A binder at this site faces a mixed surface of strands and loops, where greasy side chains sit beside charged and polar ones. Covering the greasy groups is favorable, but any polar group stripped of water needs a new hydrogen-bond partner. The target is a cupin type-2 domain-containing protein from Lachnellula, possibly one domain of it, and the binder is a 94-residue miniprotein.

Target sequence: MTAKPNTSSAVHHHGEQDTIIFAKSGHGTILSNEGKTRQDLSPGDFALIPAWTEHQEANEGEEEVVWIISRSGGSPVVVNLEGWGGKMK

Starting binder: MSREEAERRLREIAEELERRAEENPEYRDLYRRMASLVRAFADNPDNLEREGEIPEEDIFLFMISMASVFRALGFDIVLVWKGGRRVRVAISRQ

This is the structural model for those sequences.
């Protein structure tokens, strides 16, 4: 998955699926805790985002970010939200 | 949950991890490192983000185990492995 500069995902979670996200290239950010917590990923970094955890991927830099994403389960689940703690879109 | 309740639950997690260390000698060091990190969160509950030092061969077991324990006790957690022995851990109250 490629993220263009100055973009962000919706706030979302993956239901009962755990997510591993790997920064293949570029420098990206994972937001959590109602947007109050920011964890930056450099190329080679891994994040584990457990089931039901609201988060947002952001590319606030000037280079593309390439994410490699793996999820538990057979079919991907993405629950996009109106915002942190919000309704499902 | 309140700050006081969060501290209490974090100390319960740390105690459970110490019990697991005693019951599982082959994972003793890992469980004790986890307990130490959890106690650090409890000691300073306003600091929701910490970096742990975990032997590289234990990183994935550490990350999975932390996720399981924190989820069971009402916390969200996001873990980032920075390579080597460096893992950044962010928690929040649900």
């Amino acid at each position: 998955m490629t993220a263009k500069p100055n973009t962000s995902s919706a706030v979302h979670h993956h239901g009962e699926q755990d997510t591993i996200i790997f920064a293949k290239s570029g420098h990206g950010t994972i937001l959590s805790n109602e947007g109050k917590t920011r964890q930056d990923l450099s190329p080679g970094d891994f994040a584990l985002i457990p089931a039901w955890t609201e988060h947002q991927e952001a590319n606030e830099g000037e280079e593309e970010v390439v994410w490699i994403i793996s999820r538990s389960g057979g079919s991907p689940v993405v629950v996009n939200l109106e915002g942190w703690g919000g309704k499902m879109k | 949950m309140s700050r006081e309740e969060a501290e209490r639950r974090l100390r319960e997690i740390a105690e459970e991890l110490e019990r697991r260390a005693e019951e599982n000698p082959e994972y003793r060091d890992l469980y004790r490192r986890m307990a130490s990190l959890v106690r650090a969160f409890a000691d300073n509950p306003d600091n929701l983000e910490r970096e742990g030092e975990i032997p590289e061969e234990d990183i994935f077991l550490f990350m999975i185990s932390m996720a399981s324990v924190f989820r069971a006790l009402g916390f969200d957690i996001v873990l980032v492995w920075k390579g080597g022995r460096r893992v950044r851990v962010a928690i929040s109250r649900q």

Every structure and binding effect here is computed, and none is measured in a laboratory. Each step makes replacements in the working design, the best binder so far.

## Step 1

E49L changes a binder glutamate that grazes target T37, R38 and Q39. L79H changes a leucine that packs against target L48 and bonds to it backbone to backbone. K82R lengthens a lysine that salt-bridges target D45 and hydrogen-bonds to the D40 backbone. Is this variant predicted to bind more strongly or more weakly?

Prediction: Much more weakly, so the starting design stays. No reliable binding arrangement emerges. A polar histidine may suit the greasy target leucine poorly, though any of the three could be responsible.

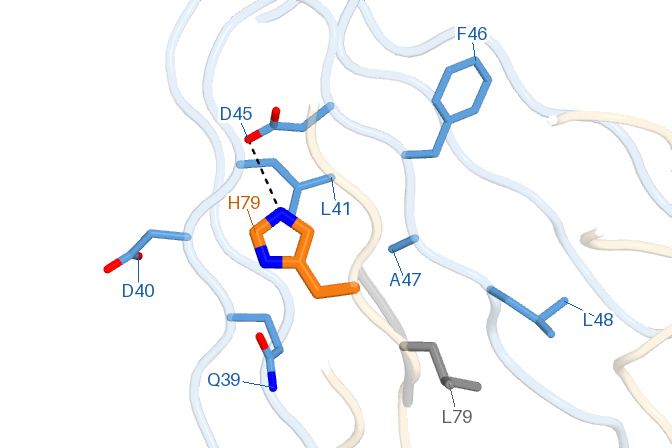
L79H near target F46, A47 and L48, with old side chains gray, new ones orange and target residues blue. In every panel, a dashed line is a polar contact in that particular model; the description keeps to bonds found in a majority of the models.

## Step 2

M63V and L79Y alter two binder residues resting on target L48, while R71W removes an arginine that hydrogen-bonds to the target A51 backbone. Does this help or hurt modelled binding?

Prediction: It hurts badly, and the complex becomes uncertain. Shortening one neighbor of target L48 while enlarging another may spoil the fit.

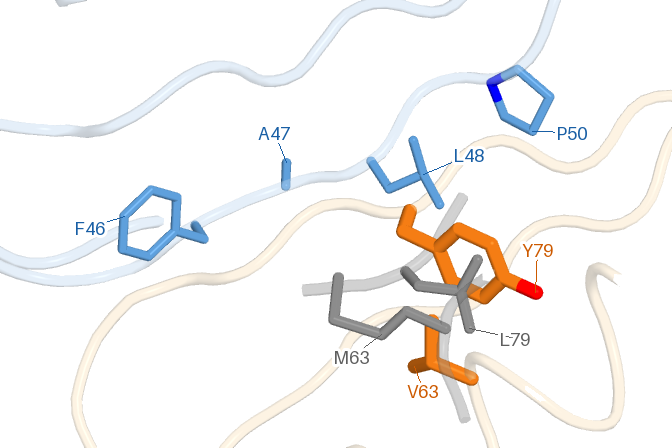
L79Y and M63V, overlaid on the earlier pose, near target F46, L48 and P50.

## Step 3

F60M changes a binder residue with no steady target contact. L79R alters the partner of target L48, and S92I the serine against target N33. Keep or toss, on predicted binding?

Prediction: Toss; binding is far worse, with no dependable placement. Putting a charge against leucine and a hydrocarbon against asparagine plausibly mismatches both spots.

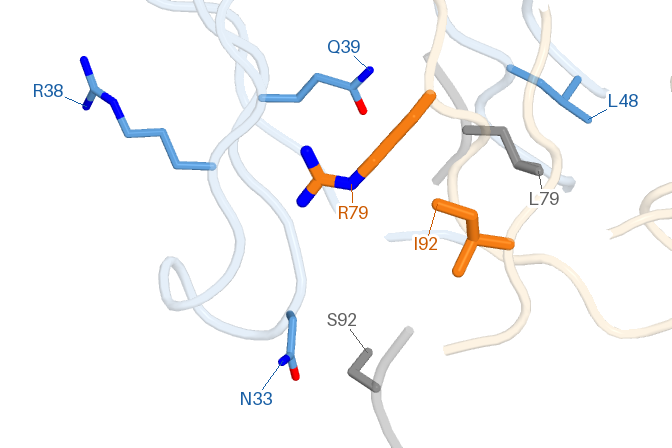
L79R and S92I with target N33, Q39 and L48.

## Step 4

Along the binder's second strand, I77S shrinks a residue packed on target P50. V78T adds a hydroxyl where valine packs on target Q39 and makes a backbone hydrogen bond to it. W81Y changes a ring lying on target F46, where the two backbones also pair. Is the computed binding stronger or weaker?

Prediction: Stronger, and this becomes the working design. Binder T78 keeps the backbone bond and adds another hydrogen bond to target Q39, which binder R88 now also engages. Y81 preserves both contacts with target F46. Binder S77 only brushes target P50 and T53, and binder D76 stops packing on T53. Threonine, valine's shape with a polar tip, probably suits the glutamine, although its contribution is not isolated.

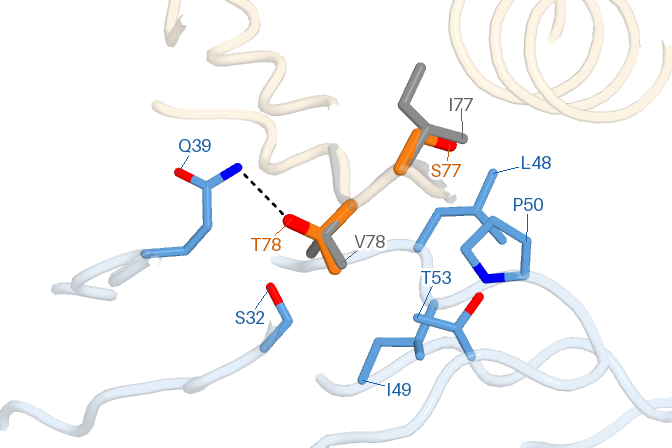
V78T and I77S with target Q39, P50 and T53.

## Step 5

V80M lengthens a valine nestled against target Q39, L41 and A47. Y81L removes the ring on target F46, and K82N shortens the lysine reaching target D40 and D45. Does modelled binding gain or suffer?

Prediction: It suffers greatly, and the binder finds no convincing position. Methionine may crowd the valine's niche while its two neighbors give up contact.

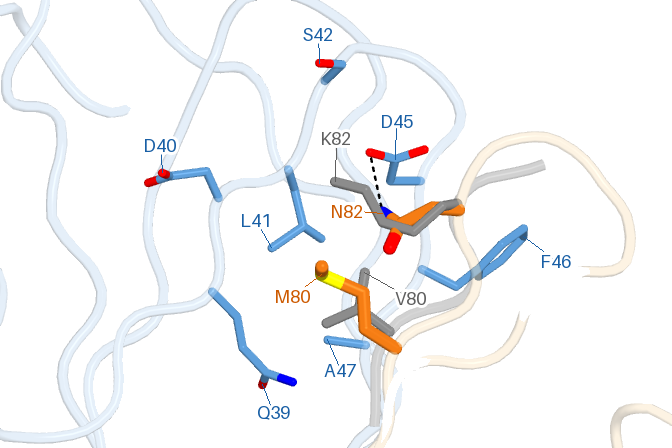
V80M and K82N with target Q39, L41, D45 and A47.

## Step 6

A67L enlarges an alanine on target P50, L79I reshapes the leucine on target L48, and V80F puts a ring beside target Q39, L41 and A47. Are these worth keeping for predicted binding?

Prediction: No; binding falls sharply and no clear complex forms. All three remain hydrophobic, which suggests that size and shape matter too.

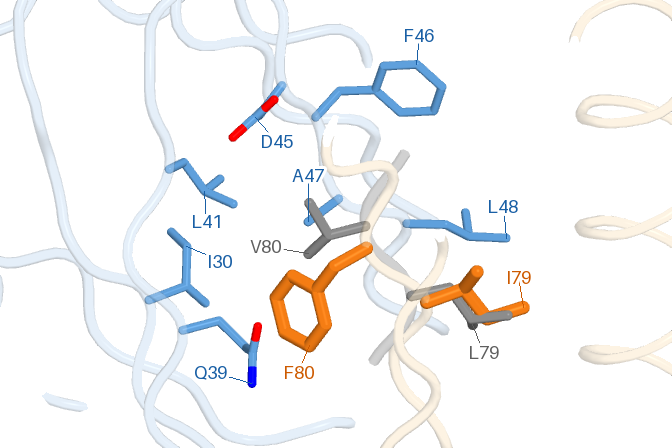
V80F and L79I with target L41, A47 and L48.

## Step 7

R71Y replaces an arginine now just skimming target A51 and W52. K82A trims the lysine contacting target D40 and D45, and S92Q extends the serine on target N33. Should we expect a stronger or a weaker binder?

Prediction: Far weaker, without a trustworthy arrangement. Alanine cannot reproduce lysine's side-chain bonds, one possible cause among the three changes.

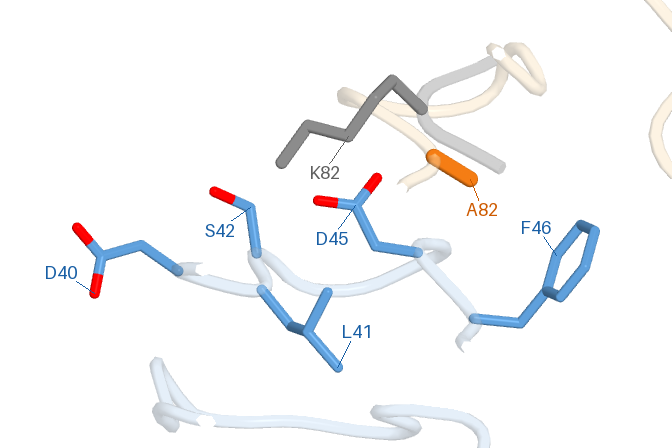
K82A with target D40 and D45.

## Step 8

E49F changes the glutamate grazing target T37 and R38. M63W enlarges the methionine on target F46 and L48, and T78H replaces the threonine bonded to target Q39. Is this predicted to help or hurt?

Prediction: It hurts severely, leaving the binder's placement unresolved. Three new rings may demand more room than the interface offers.

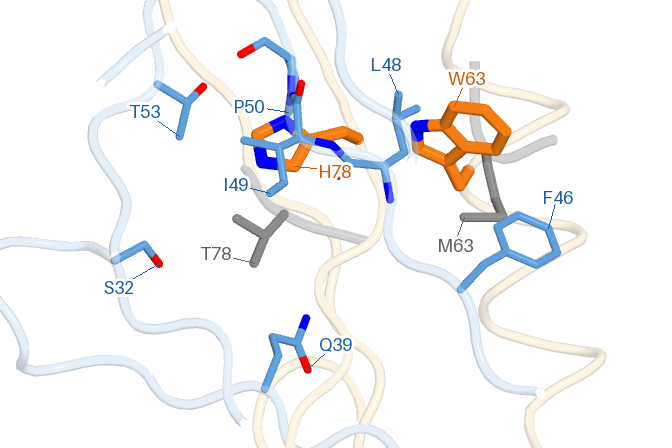
M63W and T78H, overlaid on the earlier pose, near target Q39, F46 and L48.

## Step 9

I64F and A90L enlarge binder residues that lightly touch the target, the first at L48 and the second at T37 and Q39. S92G removes the side chain on target N33. Keep or toss, going by computed binding?

Prediction: Toss; binding worsens. Binder F64 packs on target D18, I20 and L48, and L90 on target T37, R38 and Q39, while G92 scarcely reaches N33. The added contact brings no net benefit, perhaps because it covers polar groups without bonding to them.

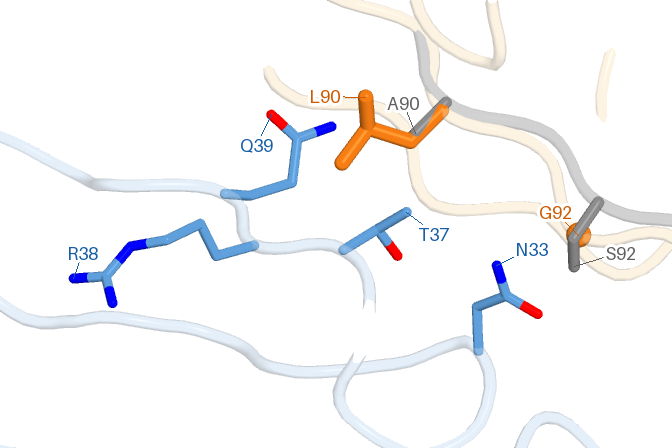
A90L and S92G with target N33, T37, R38 and Q39.

## Step 10

L48G changes the binder's own L48, a loop residue with no steady target contact. Y81R replaces the tyrosine on target F46, and K82R the lysine bonded to target D40 and D45. Is the variant modelled as stronger or weaker?

Prediction: Stronger, so all three enter the working design. Binder R81 keeps the backbone pairing and packing with target F46, plausibly because arginine can lie along an aromatic ring. R82 holds the target D40 backbone but loses the D45 salt bridge, while binder G83 gains a backbone bond to D45. G48 still makes no steady contact, and binder A67 stops packing on target P50. The extra backbone bond may contribute, but no single replacement can claim the gain.

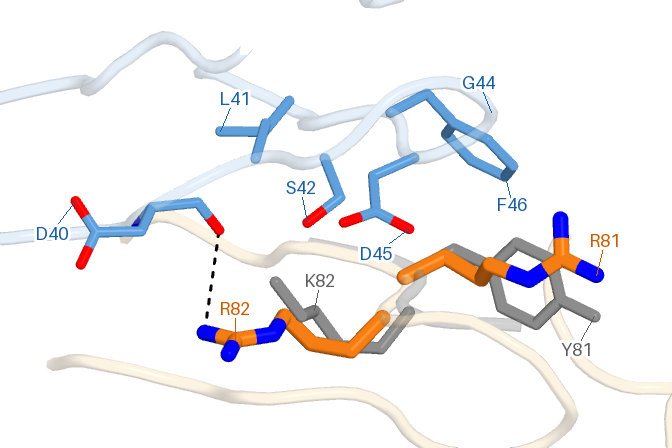
K82R and Y81R with target D40, D45 and F46.

## Step 11

R71Q changes an arginine brushing target D18, A51 and W52, and D76R reverses a charge grazing target T53. R88Y replaces a residue that packs on target Q39 and makes a backbone bond to it. Do these help or hurt expected binding?

Prediction: They hurt greatly, and no credible complex appears. Binder R88 has the most contact to lose, making R88Y a reasonable suspect.

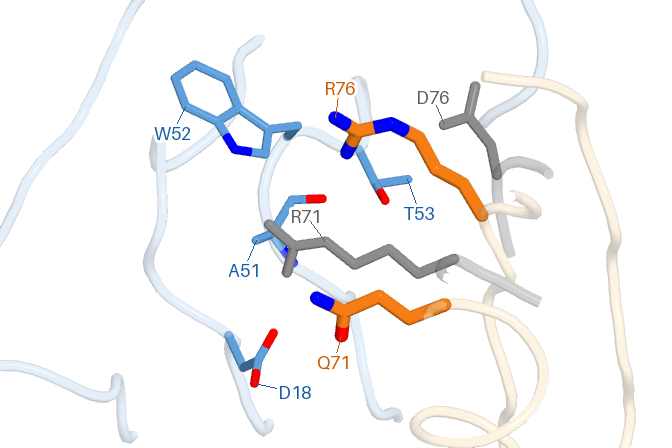
R71Q and D76R, overlaid on the earlier pose, near target D18, A51, W52 and T53.

## Step 12

I59T alters an isoleucine at the edge of target F46. L79K puts a charge at target L48, and V80T adds a hydroxyl against target Q39, L41 and A47. Does predicted binding say keep or toss?

Prediction: Toss; binding is much worse and the placement uncertain. The valine-to-threonine swap accompanied a gain at binder position 78, but position 80 also faces hydrocarbon side chains, which cannot satisfy a hydroxyl.

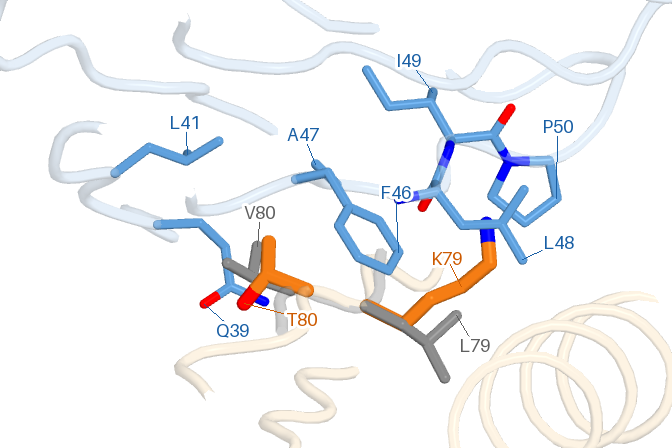
V80T and L79K, overlaid on the earlier pose, near target L41, A47 and L48.

## Step 13

E49D shortens the glutamate near target T37 and R38. R88H replaces the arginine holding target Q39, and A90I enlarges the alanine grazing target T37 and Q39. Is predicted binding stronger or weaker?

Prediction: Much weaker. Binder D49 and R82 now hydrogen-bond to target Q39, I90 packs on T37 and Q39, and the D45 salt bridge and P50 packing return. However, binder H88 hardly reaches Q39, and T78 loses both bonds to it. The new contacts apparently cannot make up for the original grip on this glutamine.

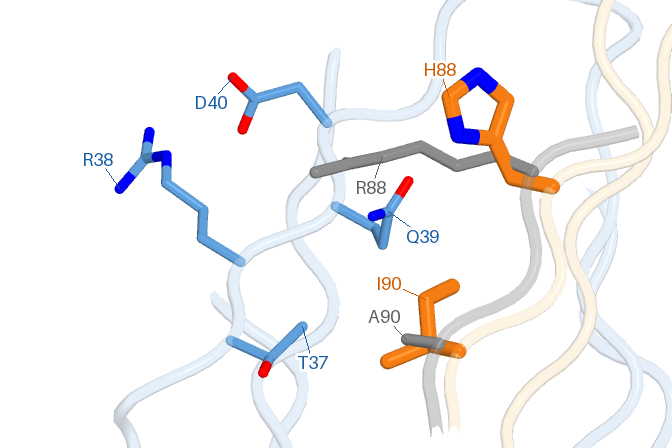
A90I and R88H with target T37, R38 and Q39.

## Step 14

I59G and R81I alter binder residues that respectively graze and pack on target F46. R71Q shortens the arginine near target D18, A51 and W52. Does this help or hurt in the model?

Prediction: It hurts. Binder I81 keeps the backbone bond, but neither it nor M63 packs on target F46, and G59 has no steady contact. Q71 just brushes target A51, while R82 gains packing on target D45. Uncovering the phenylalanine is the likely cost.

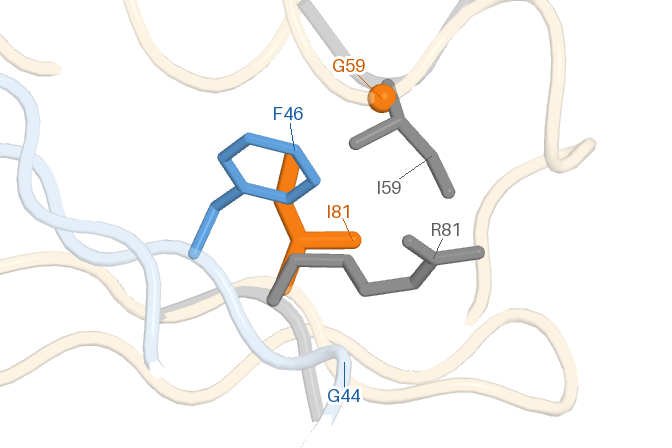
R81I and I59G with target G44 and F46.

## Step 15

F60H and R81I change two binder residues now packed on target F46. V80I adds one carbon against target Q39, L41 and A47. Keep or toss, for expected binding?

Prediction: Toss; binding drops steeply, with no reliable arrangement. The cover over target F46 probably suffers again, and isoleucine may overfill position 80.

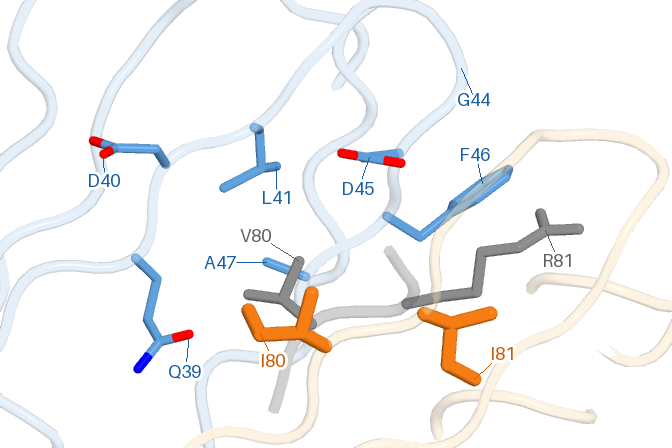
V80I and R81I with target L41, F46 and A47.

## Step 16

F60Y adds a hydroxyl to the ring on target F46. L79S shrinks the leucine on target L48, and R88Q replaces the arginine on target Q39. Is the result computed to be stronger or weaker?

Prediction: Far weaker, and its position is unclear. Serine is probably too small and polar to cover target L48, though the other contacts may suffer as well.

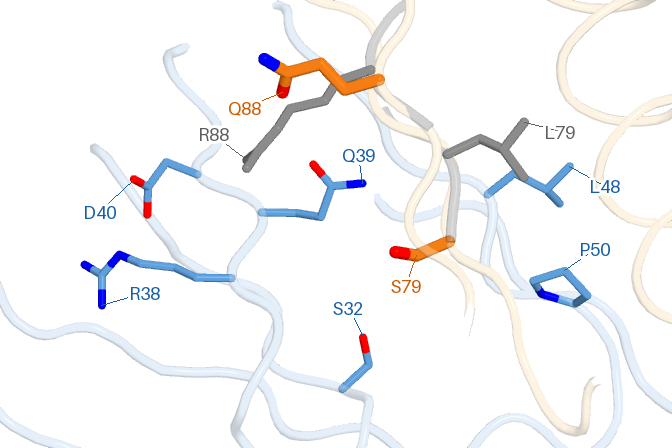
L79S and R88Q, overlaid on the earlier pose, near target Q39 and L48.

## Step 17

I59L reshapes the residue skimming target F46. L79Q and V80N put amides where hydrocarbons meet target L48 and target Q39, L41 and A47, respectively. Is predicted binding helped or hurt?

Prediction: Badly hurt, with no convincing complex. Burying amides against greasy side chains likely costs them their water without supplying enough partners.

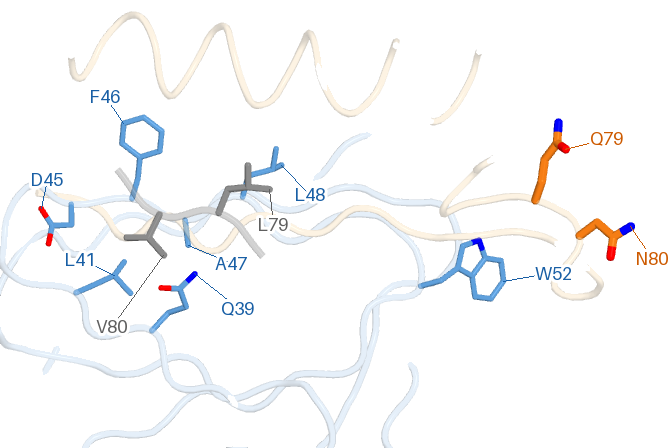
V80N and L79Q, overlaid on the earlier pose, near target L41, A47 and L48.

## Step 18

F60Y alters the ring on target F46, and S77T enlarges the serine grazing target P50 and T53. G83D adds an acid where the binder backbone bonds to target D45. Keep or toss, on modelled binding?

Prediction: Toss; binding worsens. Binder T77 packs on target P50 and D83 retains the backbone bond, but Y60 loses steady contact. Reduced cover on target F46, or repulsion between the aspartates, could explain the decline.

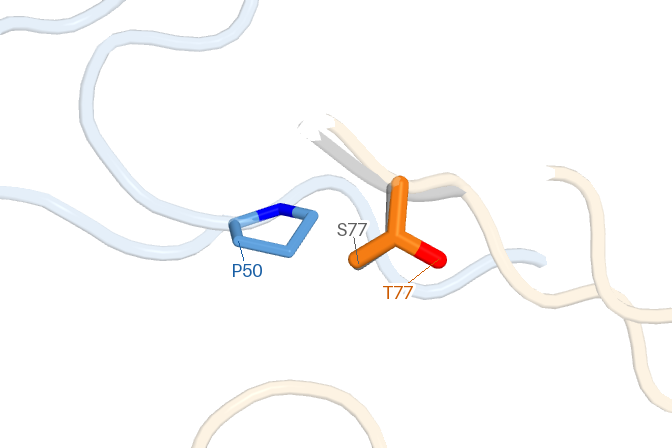
S77T with target P50.

## Step 19

I59K adds a charge at the rim of target F46. R71P replaces the helical arginine brushing target D18, A51 and W52, and G83N the glycine bonded to target D45. Is the binder expected to be stronger or weaker?

Prediction: Much weaker, with no dependable placement. Proline lacks the backbone hydrogen that a helix needs, so the binder's own fold may be disturbed.

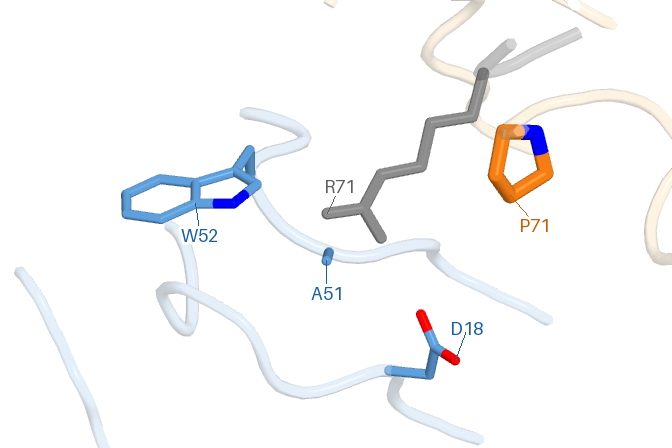
R71P, overlaid on the earlier pose, near target D18, A51 and W52.

## What the target wants

The best design is the one from step 10, carrying L48G, I77S, V78T, W81R (by way of tyrosine) and K82R. It is predicted to bind far better than the start, with a confidently modelled interface.

Final binder: MSREEAERRLREIAEELERRAEENPEYRDLYRRMASLVRAFADNPDNGEREGEIPEEDIFLFMISMASVFRALGFDSTLVRRGGRRVRVAISRQ

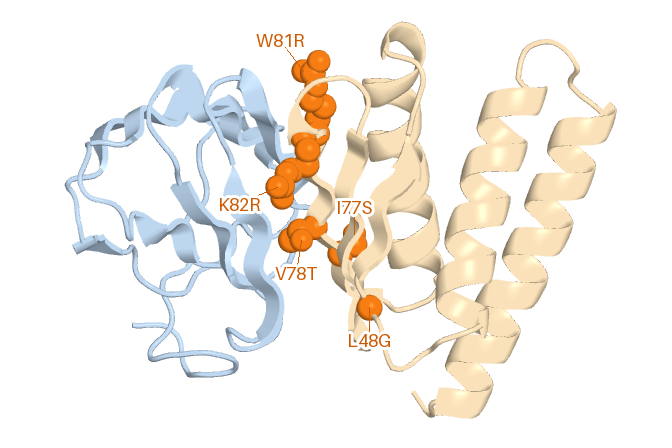
The final complex, with the target pale blue, the binder pale orange and side chains that differ from the start as orange spheres.

The predictions favor a binder strand that pairs its backbone with target F46 and L48, with further backbone bonds to Q39 and D45. Along that strand they favor leucine at 79 against target L48 and compact valine at 80 against Q39, L41 and A47. Every variant altering either loses its reliable placement, although each carries other replacements too.

Target F46 appears to want broad cover from binder F60, M63 and a long or aromatic side chain at 81. Polar partners suit the rest: binder T78 and R88 at target Q39, lysine or arginine at 82 for the target D40 backbone, and small S92 at target N33. The salt bridge to target D45 seems dispensable. The predictions discourage polar or bulky groups at binder positions 79 and 80, uncovering target F46, and trading the established bonds to Q39 for extra hydrophobic contact.